# A nanobody variant series against a plasmid stabilization system protein

## The starting interface

The starting design is a nanobody (VHH) that sits across a largely helical face of a plasmid stabilization system protein from Methylobacteriaceae. All structures and outcomes described here are computed predictions, and no binding has been measured.

Target sequence: MKLEISRRAARRLHEIADYIHRENPSAALHVQRTIRAAFALLATYPDAGRVVRPKLRRFVVPRLPYLIYYTVDETIDAVIIVTIRHAAQRRQN

Starting design: QLQLVESGGGLVQAGGSMRLSCAASRNYDFYIMGWHRQAPGKQRELVAKITPTGTNYADSVKGRFTISRDNTKNTVYLQMNSLKVEDTAVYYCAATDWWGDGSYWGQGTQVTVSS

Here is the predicted structure of the unmutated complex.
Amino acid sequence: MKLEISRRAARRLHEIADYIHRENPSAALHVQRTIRAAFALLATYPDAGRVVRPKLRRFVVPRLPYLIYYTVDETIDAVIIVTIRHAAQRRQN
Amino acid sequence: QLQLVESGGGLVQAGGSMRLSCAASRNYDFYIMGWHRQAPGKQRELVAKITPTGTNYADSVKGRFTISRDNTKNTVYLQMNSLKVEDTAVYYCAATDWWGDGSYWGQGTQVTVSS
């Protein structure tokens, strides 16, 4: 399927890049590559994420604290990335 | 697949103002949008860039130039104030994707600042 990135998801990606460059610039390439691989996986396997409500799926990015929320639009043969959220956790961990 | 078309260049007197436009063929929120310039005999240099989260400027233009965007028209602007002869260059609109795989460039628009 084609991959489409929503306005909200694009904003979140730039926020993630800004945060990583400030806090851990040496990790930036790894995070970028890992998110890219997750998007490619979802374009190939649209059912990989868990259904969390009608027409909305969530995919956990391996080894990173990010959750990808997406929809599948069969009318345009596309996976649409809706947003990316940081997984909920304690600050010390 | 992303096409960029610049407009708004021309001749202007020193101390004057000019606004460049860059129309994109589709939504560009995923990209780092920017303006670059190349003066005769010099390397192309970044002037300004914009994302949904912020802007950045070359030191030589800070306080004089403003990059902005109109998301409803997929258009990026460069407002140039207090122009100097040193600002004379071909100005290029550019889009660099978030993955870092490459850049899309417009054909450029000439800005000439006369004394």
């Amino acid at each position: 399927m084609k991959l489409e990135i929503s306005r909200r998801a694009a904003r979140r990606l730039h926020e993630i890049a800004d945060y990583i460059h400030r806090e851990n610039p040496s990790a930036a390439l790894h995070v970028q590559r890992t998110i890219r691989a997750a998007f490619a996986l979802l374009a190939t396997y649209p059912d990989a994420g868990r259904v969390v409500r009608p027409k909305l799926r969530r995919f956990v990015v391996p080894r990173l604290p990010y959750l990808i929320y997406y929809t599948v639009d069969e009318t345009i043969d596309a996976v649409i990335i809706v947003t990316i959220r940081h997984a909920a956790q304690r600050r010390q961990n | 697949q992303l096409q960029l078309v610049e407009s708004g260049g021309g001749l202007v007197q020193a101390g004057g103002s000019m606004r460049l436009s860059c129309a994109a063929s589709r939504n560009y929120d995923f990209y780092i949008m920017g303006w670059h310039r190349q003066a005769p005999g010099k390397q192309r240099e970044l002037v300004a860039k914009i994302t949904p989260t912020g802007t950045n400027y070359a030191d030589s233009v800070k306080g004089r130039f403003t990059i902005s965007r109109d998301n409803t028209k997929n258009t990026v602007y460069l407002q140039m104030n207090s122009l100097k002869v040193e600002d004379t260059a071909v100005y290029y609109c550019a889009a660099t994707d978030w993955w870092g795989d490459g850049s899309y460039w417009g054909q450029g628009t000439q800005v000439t600042v006369s004394s």

Numbering is sequential along each chain and follows no antibody scheme. In CDR1, binder D29 forms a salt bridge with target R7, binder F30 rests against target I5 and L13, and the backbones of both hydrogen-bond to target H14. Binder framework residue N71 also lies against target R7. In CDR2, binder T51, P52 and T53 gather around target H14, with T53 hydrogen-bonding to target D18. In CDR3, binder W98 covers target L13, H14, A17 and Q32, binder W99 covers target I35, R36 and F39, and binder D101 pairs with the charge of R36.

Each round makes one or more substitutions in the template, meaning the best binder design so far, and compares the variant with it. The template changes only where stated.

## The CDR3 glycine and the CDR2 turn

Round 1 tests G100T, and the variant's predicted affinity is lower than the template's. Binder G100 has no persistent contact with the target, and the variant cannot be placed reliably, so the contacts do not explain the loss.

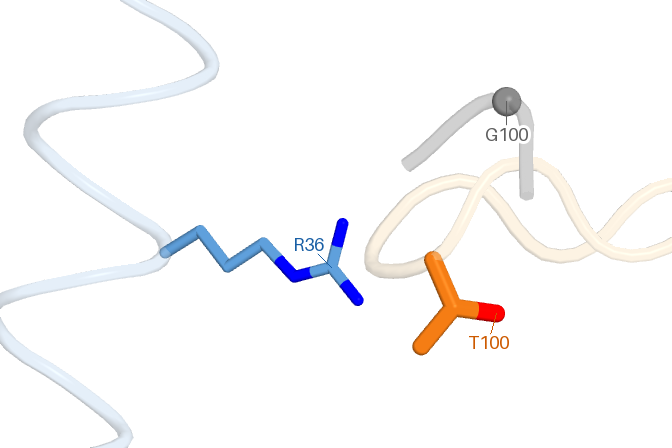
G100T is shown near target R36, with the variant overlaid on the template's pose and, as in all close-ups, the old side chain gray, the new one orange and target residues blue. Only one of the repeated predictions is pictured each time, with dashes for its possible hydrogen bonds; the discussion ignores those that don't recur across predictions.

Round 2 introduces P52Q, giving a much weaker predicted hit than the template. The proline lies against target R11 and H14, and its backbone hydrogen-bonds to R11. The glutamine variant has no dependable pose, perhaps because the rigid ring helps shape this turn.

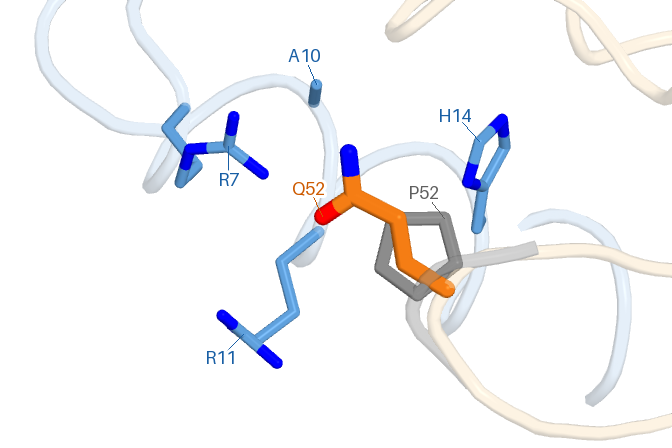
P52Q is shown with target R7, A10, R11 and H14.

Round 3 makes T53V, by the model's reckoning a weaker binder than the template. The threonine contacts target H14 and E15 and hydrogen-bonds to D18, whereas the variant's placement is uncertain. Valine has nearly the same shape but no hydroxyl, which suggests that the polar contact matters.

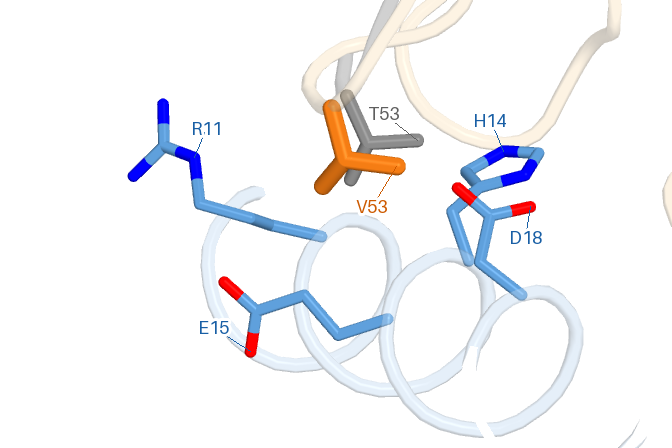
T53V is shown with target R11, H14, E15 and D18.

Round 4 tests G54S, and predicted affinity is higher than the template's. The glycine makes no lasting contact, while the serine grazes target D18 and binder T53 loses its contact with target E15. So light a touch does not clearly account for the gain. The G54S variant becomes the template.

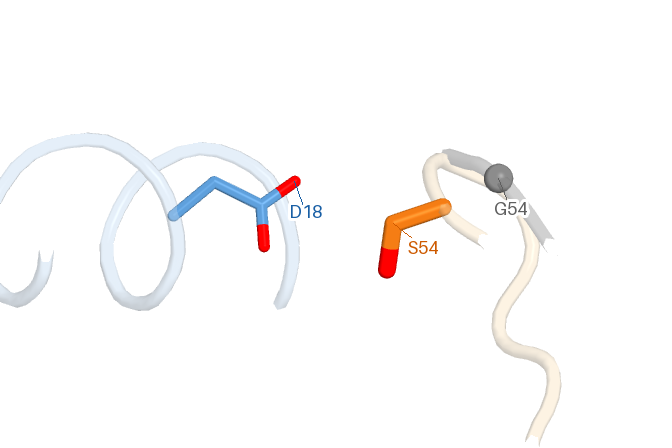
G54S is shown beside target D18.

## The loops around target H14, D18 and R36

Round 5 combines F30D+S54D, yielding a far weaker predicted hit than the template, with no reliable pose. One new carboxylate replaces the ring on hydrophobic target I5 and L13, and the other replaces the serine beside acidic target D18. Either burial of charge or repulsion could be responsible.

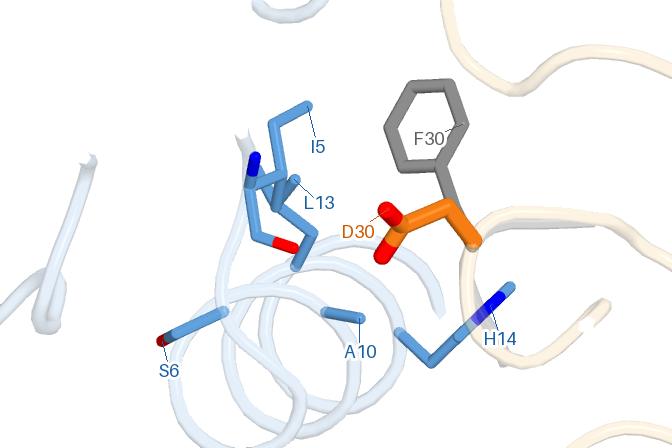
F30D is overlaid on the template's pose, with target I5, S6, A10, L13 and H14.

Round 6 makes T53D+D101E, which the model rates a much weaker binder than the template. The original residues bond to target D18 and R36 respectively, and the variant's contacts are unresolved. Aspartate may repel D18, and the longer glutamate may fit the salt bridge poorly, but the effects cannot be separated.

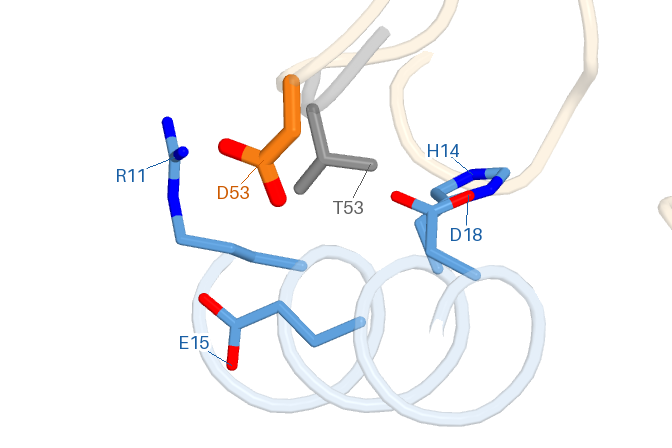
T53D is overlaid on the template's pose, with target R11, H14, E15 and D18.

Round 7 applies G100T to the template carrying S54, and computed affinity is far lower. Where glycine has no regular contact, threonine brushes target R36. Binder W99 gains contact with target L13 and Q32, but binder W98 loses its packing and hydrogen bond to L13, and binder T53 leaves target H14. The branched residue seems to rearrange this version of CDR3 at a net cost.

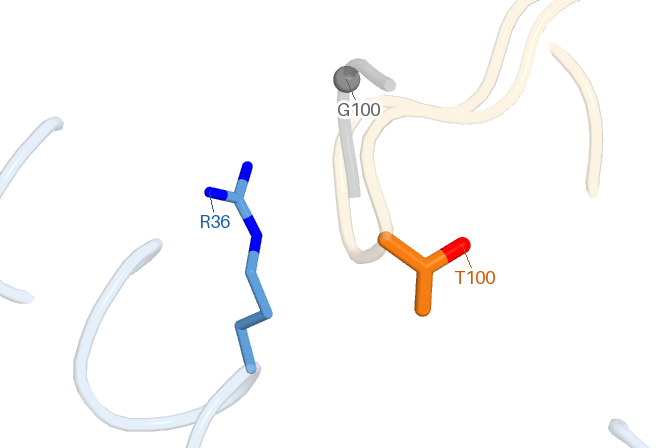
G100T is shown near target R36, with the template overlaid on the variant's pose.

Round 8 introduces Y31L, a much weaker hit than the template in the prediction. The tyrosine only skims target H14, and the leucine variant has no trustworthy placement. That slight contact does not explain so large a loss, although the ring may support the binder's own loops.

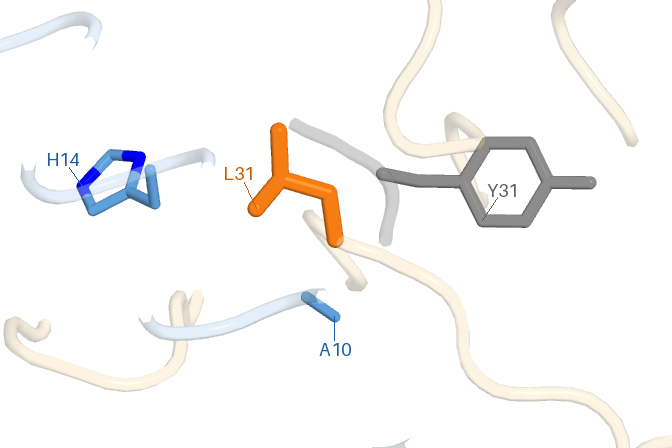
Y31L is shown with target A10 and H14.

Round 9 makes D29G, modelled as a far weaker binder than the template. The aspartate pairs with target R7 and bonds through its backbone to target H14, while the variant settles into no clear pose. Losing the charge and loosening the backbone may both contribute.

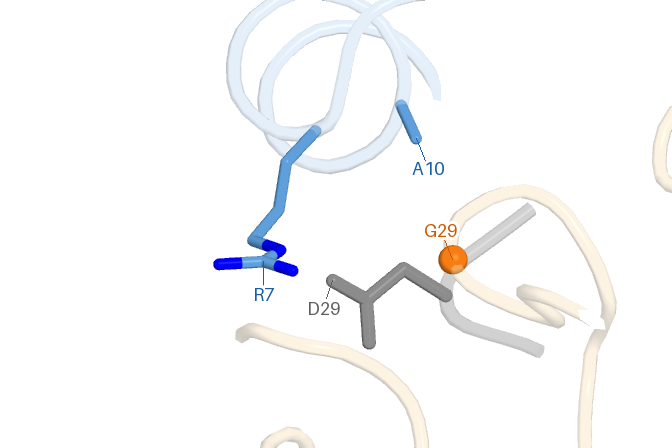
D29G is shown with target R7 and A10.

Round 10 tests T53H, and expected affinity falls far below the template's. Threonine fits against target H14 while bonding to D18, but the histidine variant cannot be positioned with confidence. The ring is plausibly too bulky for this site.

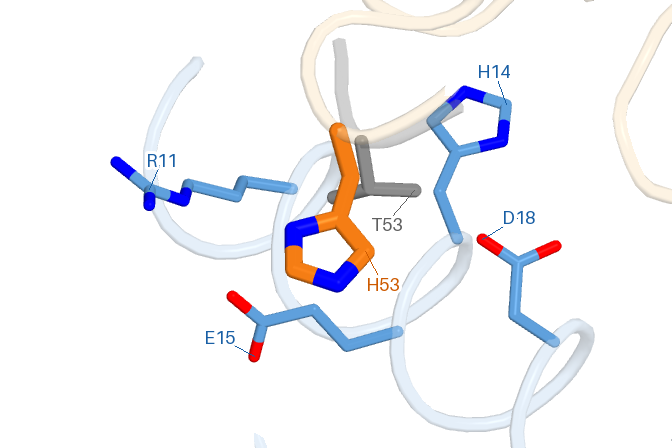
T53H is shown with target R11, H14, E15 and D18.

Round 11 combines T53H+W99Q, giving a much weaker predicted hit than the template and an uncertain pose. Glutamine replaces the large ring on target I35, R36 and F39. Because T53H alone is already very damaging in the model, little can be inferred about W99Q.

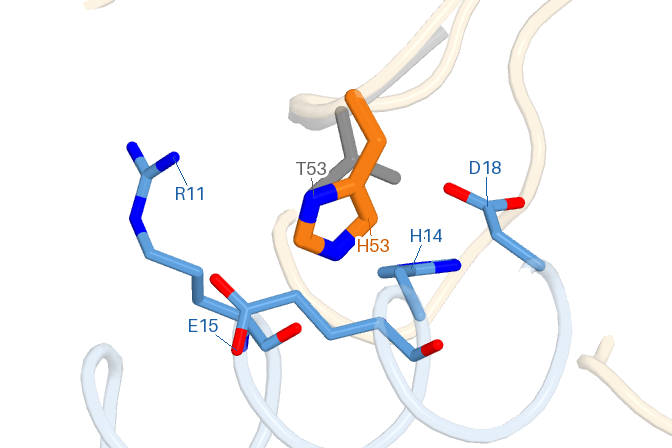
T53H is overlaid on the template's pose, with target R11, H14, E15 and D18.

## CDR3 across the target helices

Round 12 makes D97S+W99Y, by the model's reckoning a stronger binder than the template. Binder position 97 has no stable target contact before or after. Whereas W99 lies on target I35, R36 and F39, Y99 lies on target L13 and I35 and hydrogen-bonds to the L13 backbone. Binder W98 gives up target L13 and H14 and gains H21. Tyrosine may suit a hydrophobic patch with an accessible backbone group, though neither substitution is tested alone. Both are carried forward.

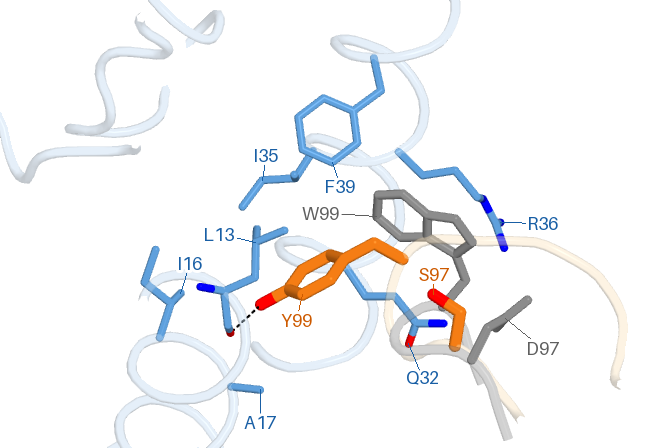
D97S+W99Y is shown with target L13, I16, A17, Q32, I35, R36 and F39.

Round 13 tests W98Y+G100R, and predicted affinity is far below the template's. Binder W98 spans target A17, H21 and Q32, and binder G100 just reaches target R36, but the variant has no credible pose. The smaller ring may cover too little surface, or the arginine may repel R36.

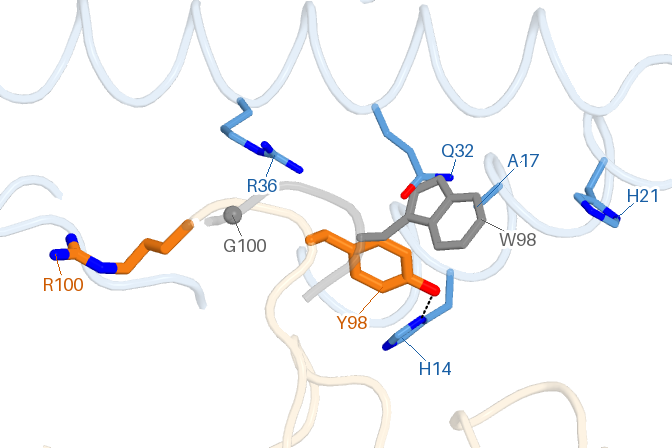
W98Y+G100R is shown with target H14, A17, H21, Q32 and R36.

Round 14 applies G100T to the template carrying S97 and Y99, giving a stronger predicted hit. A marginal contact with target R36 becomes a hydrogen bond from the binder backbone. The contrast with rounds 1 and 7 suggests that D97S+W99Y lets the loop accommodate threonine. T100 joins the template.

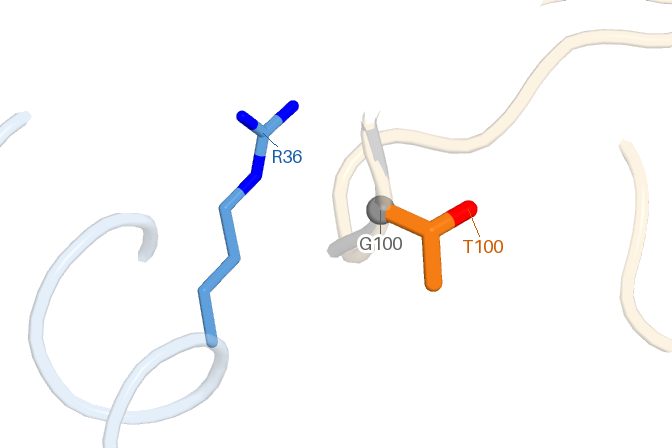
G100T is shown beside target R36.

## The loops around target A10 and L13

Round 15 makes Y28F+F30A, which the model rates a far weaker binder than the template. Neither residue at binder position 28 holds a target contact. A30 only grazes target A10 and H14, leaving the I5 and L13 patch that F30 covers. Binder W98 also loses target A28, and binder Y99 loses its hydrogen bonds to the target backbone. Removal of the F30 ring is the likelier cause, but it is not isolated.

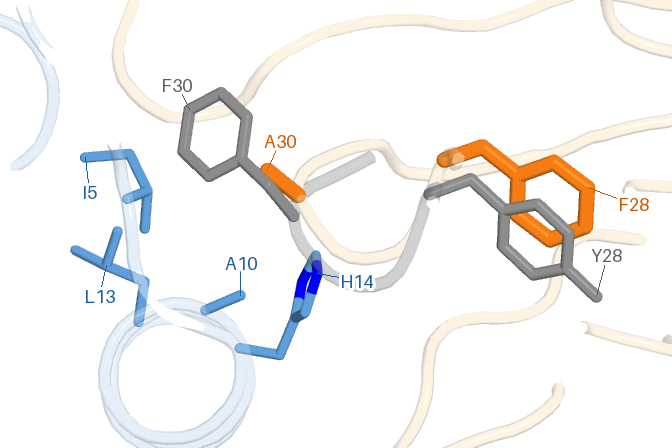
Y28F+F30A is shown with target I5, A10, L13 and H14.

Round 16 tests Y99D, and computed affinity is much lower than the template's. In this template, the tyrosine contacts target L13, A17, I35 and F39 and hydrogen-bonds to the backbone of L13 and A17. Aspartate instead lies against target Q32 and R36, forming a salt bridge with the latter, and contacts shift in all three binder loops. The new charge pair apparently cannot replace the ring and its bonds.

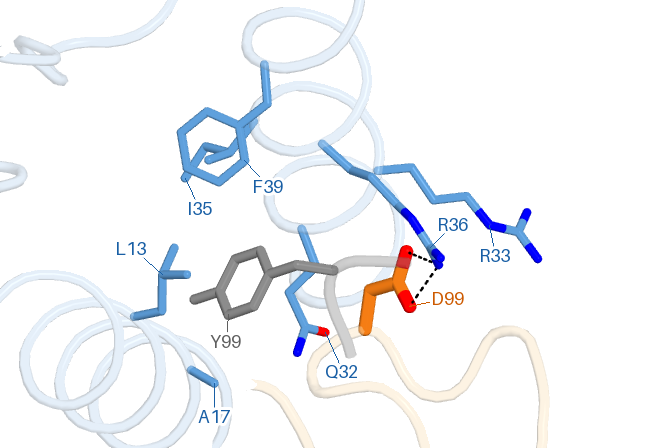
Y99D is shown with target L13, A17, Q32, R33, I35, R36 and F39.

Round 17 combines N27W+T53Q, yielding a far weaker predicted hit than the template. Binder N27 scarcely meets target R7, whereas W27 rests on target S6, R7 and A10. Binder Q53 lacks the bond to target D18 and only brushes H14. The pose shifts, taking binder F30 from target I5 and L13 to A10, R11 and H14. The added surface seems not to compensate for the displaced contacts, and either substitution could drive the shift.

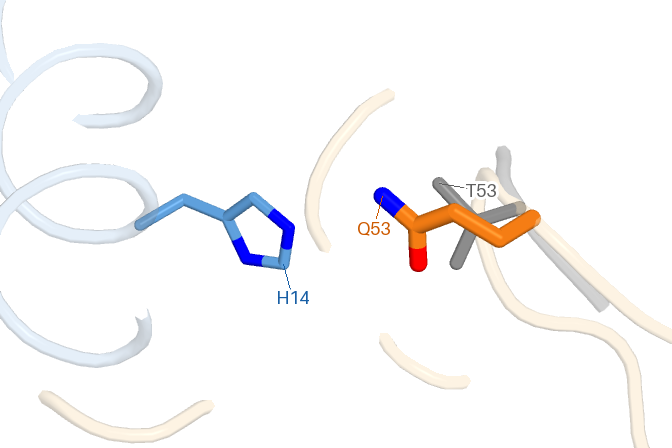
T53Q is shown near target H14, with the template overlaid on the variant's pose.

Round 18 makes Y99F, modelled as a much weaker binder than the template. Phenylalanine keeps the contacts with target L13, A17, I35 and F39 but cannot hydrogen-bond to the backbone of L13 and A17. Since only the hydroxyl is removed, those bonds are the probable source of the difference.

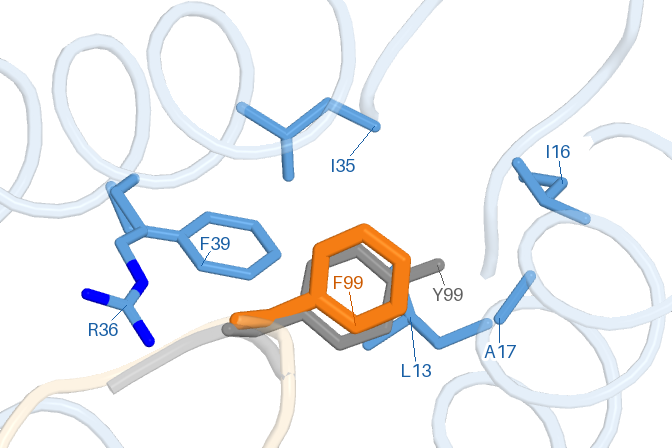
Y99F is shown with target L13, I16, A17, I35, R36 and F39.

## The interface as a whole

The best design of the series is the round 14 variant, which carries G54S+D97S+W99Y+G100T. It is predicted to bind far better than the starting design, and its interface is modelled with confidence.

Final design: QLQLVESGGGLVQAGGSMRLSCAASRNYDFYIMGWHRQAPGKQRELVAKITPTSTNYADSVKGRFTISRDNTKNTVYLQMNSLKVEDTAVYYCAATSWYTDGSYWGQGTQVTVSS

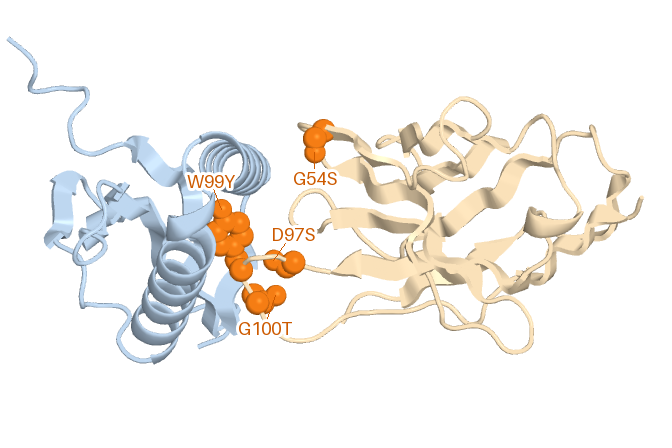
The final complex is shown with the target pale blue, the binder pale orange and the side chains that differ from the start as orange spheres.

The predictions favor a binder with aromatic residues on the target's hydrophobic surface and acidic residues at the flanking arginines. Binder position 99 is best served by tyrosine, whose ring meets target L13, A17, I35 and F39 while its hydroxyl bonds to the helix backbone. Binder F30 covers target I5 and L13, and binder W98 covers target A17, H21, A28, V31 and Q32. Binder D29 and D101 pair with target R7 and R36 respectively. Support for F30, W98 and D101 comes only from their contacts and from paired substitutions.

Around target H14 and D18, the model prefers tyrosine at binder position 31, proline at 52, and small hydroxyl-bearing residues at 53 (threonine) and 54 (serine). Threonine at binder position 100 is favored only alongside S97 and Y99. The predictions argue against removing the ring at 30 or 31, the charge at 29 or the hydroxyl at 99, and against nonpolar or bulky residues at 53. More tentatively, they also disfavor acidic side chains beside target D18.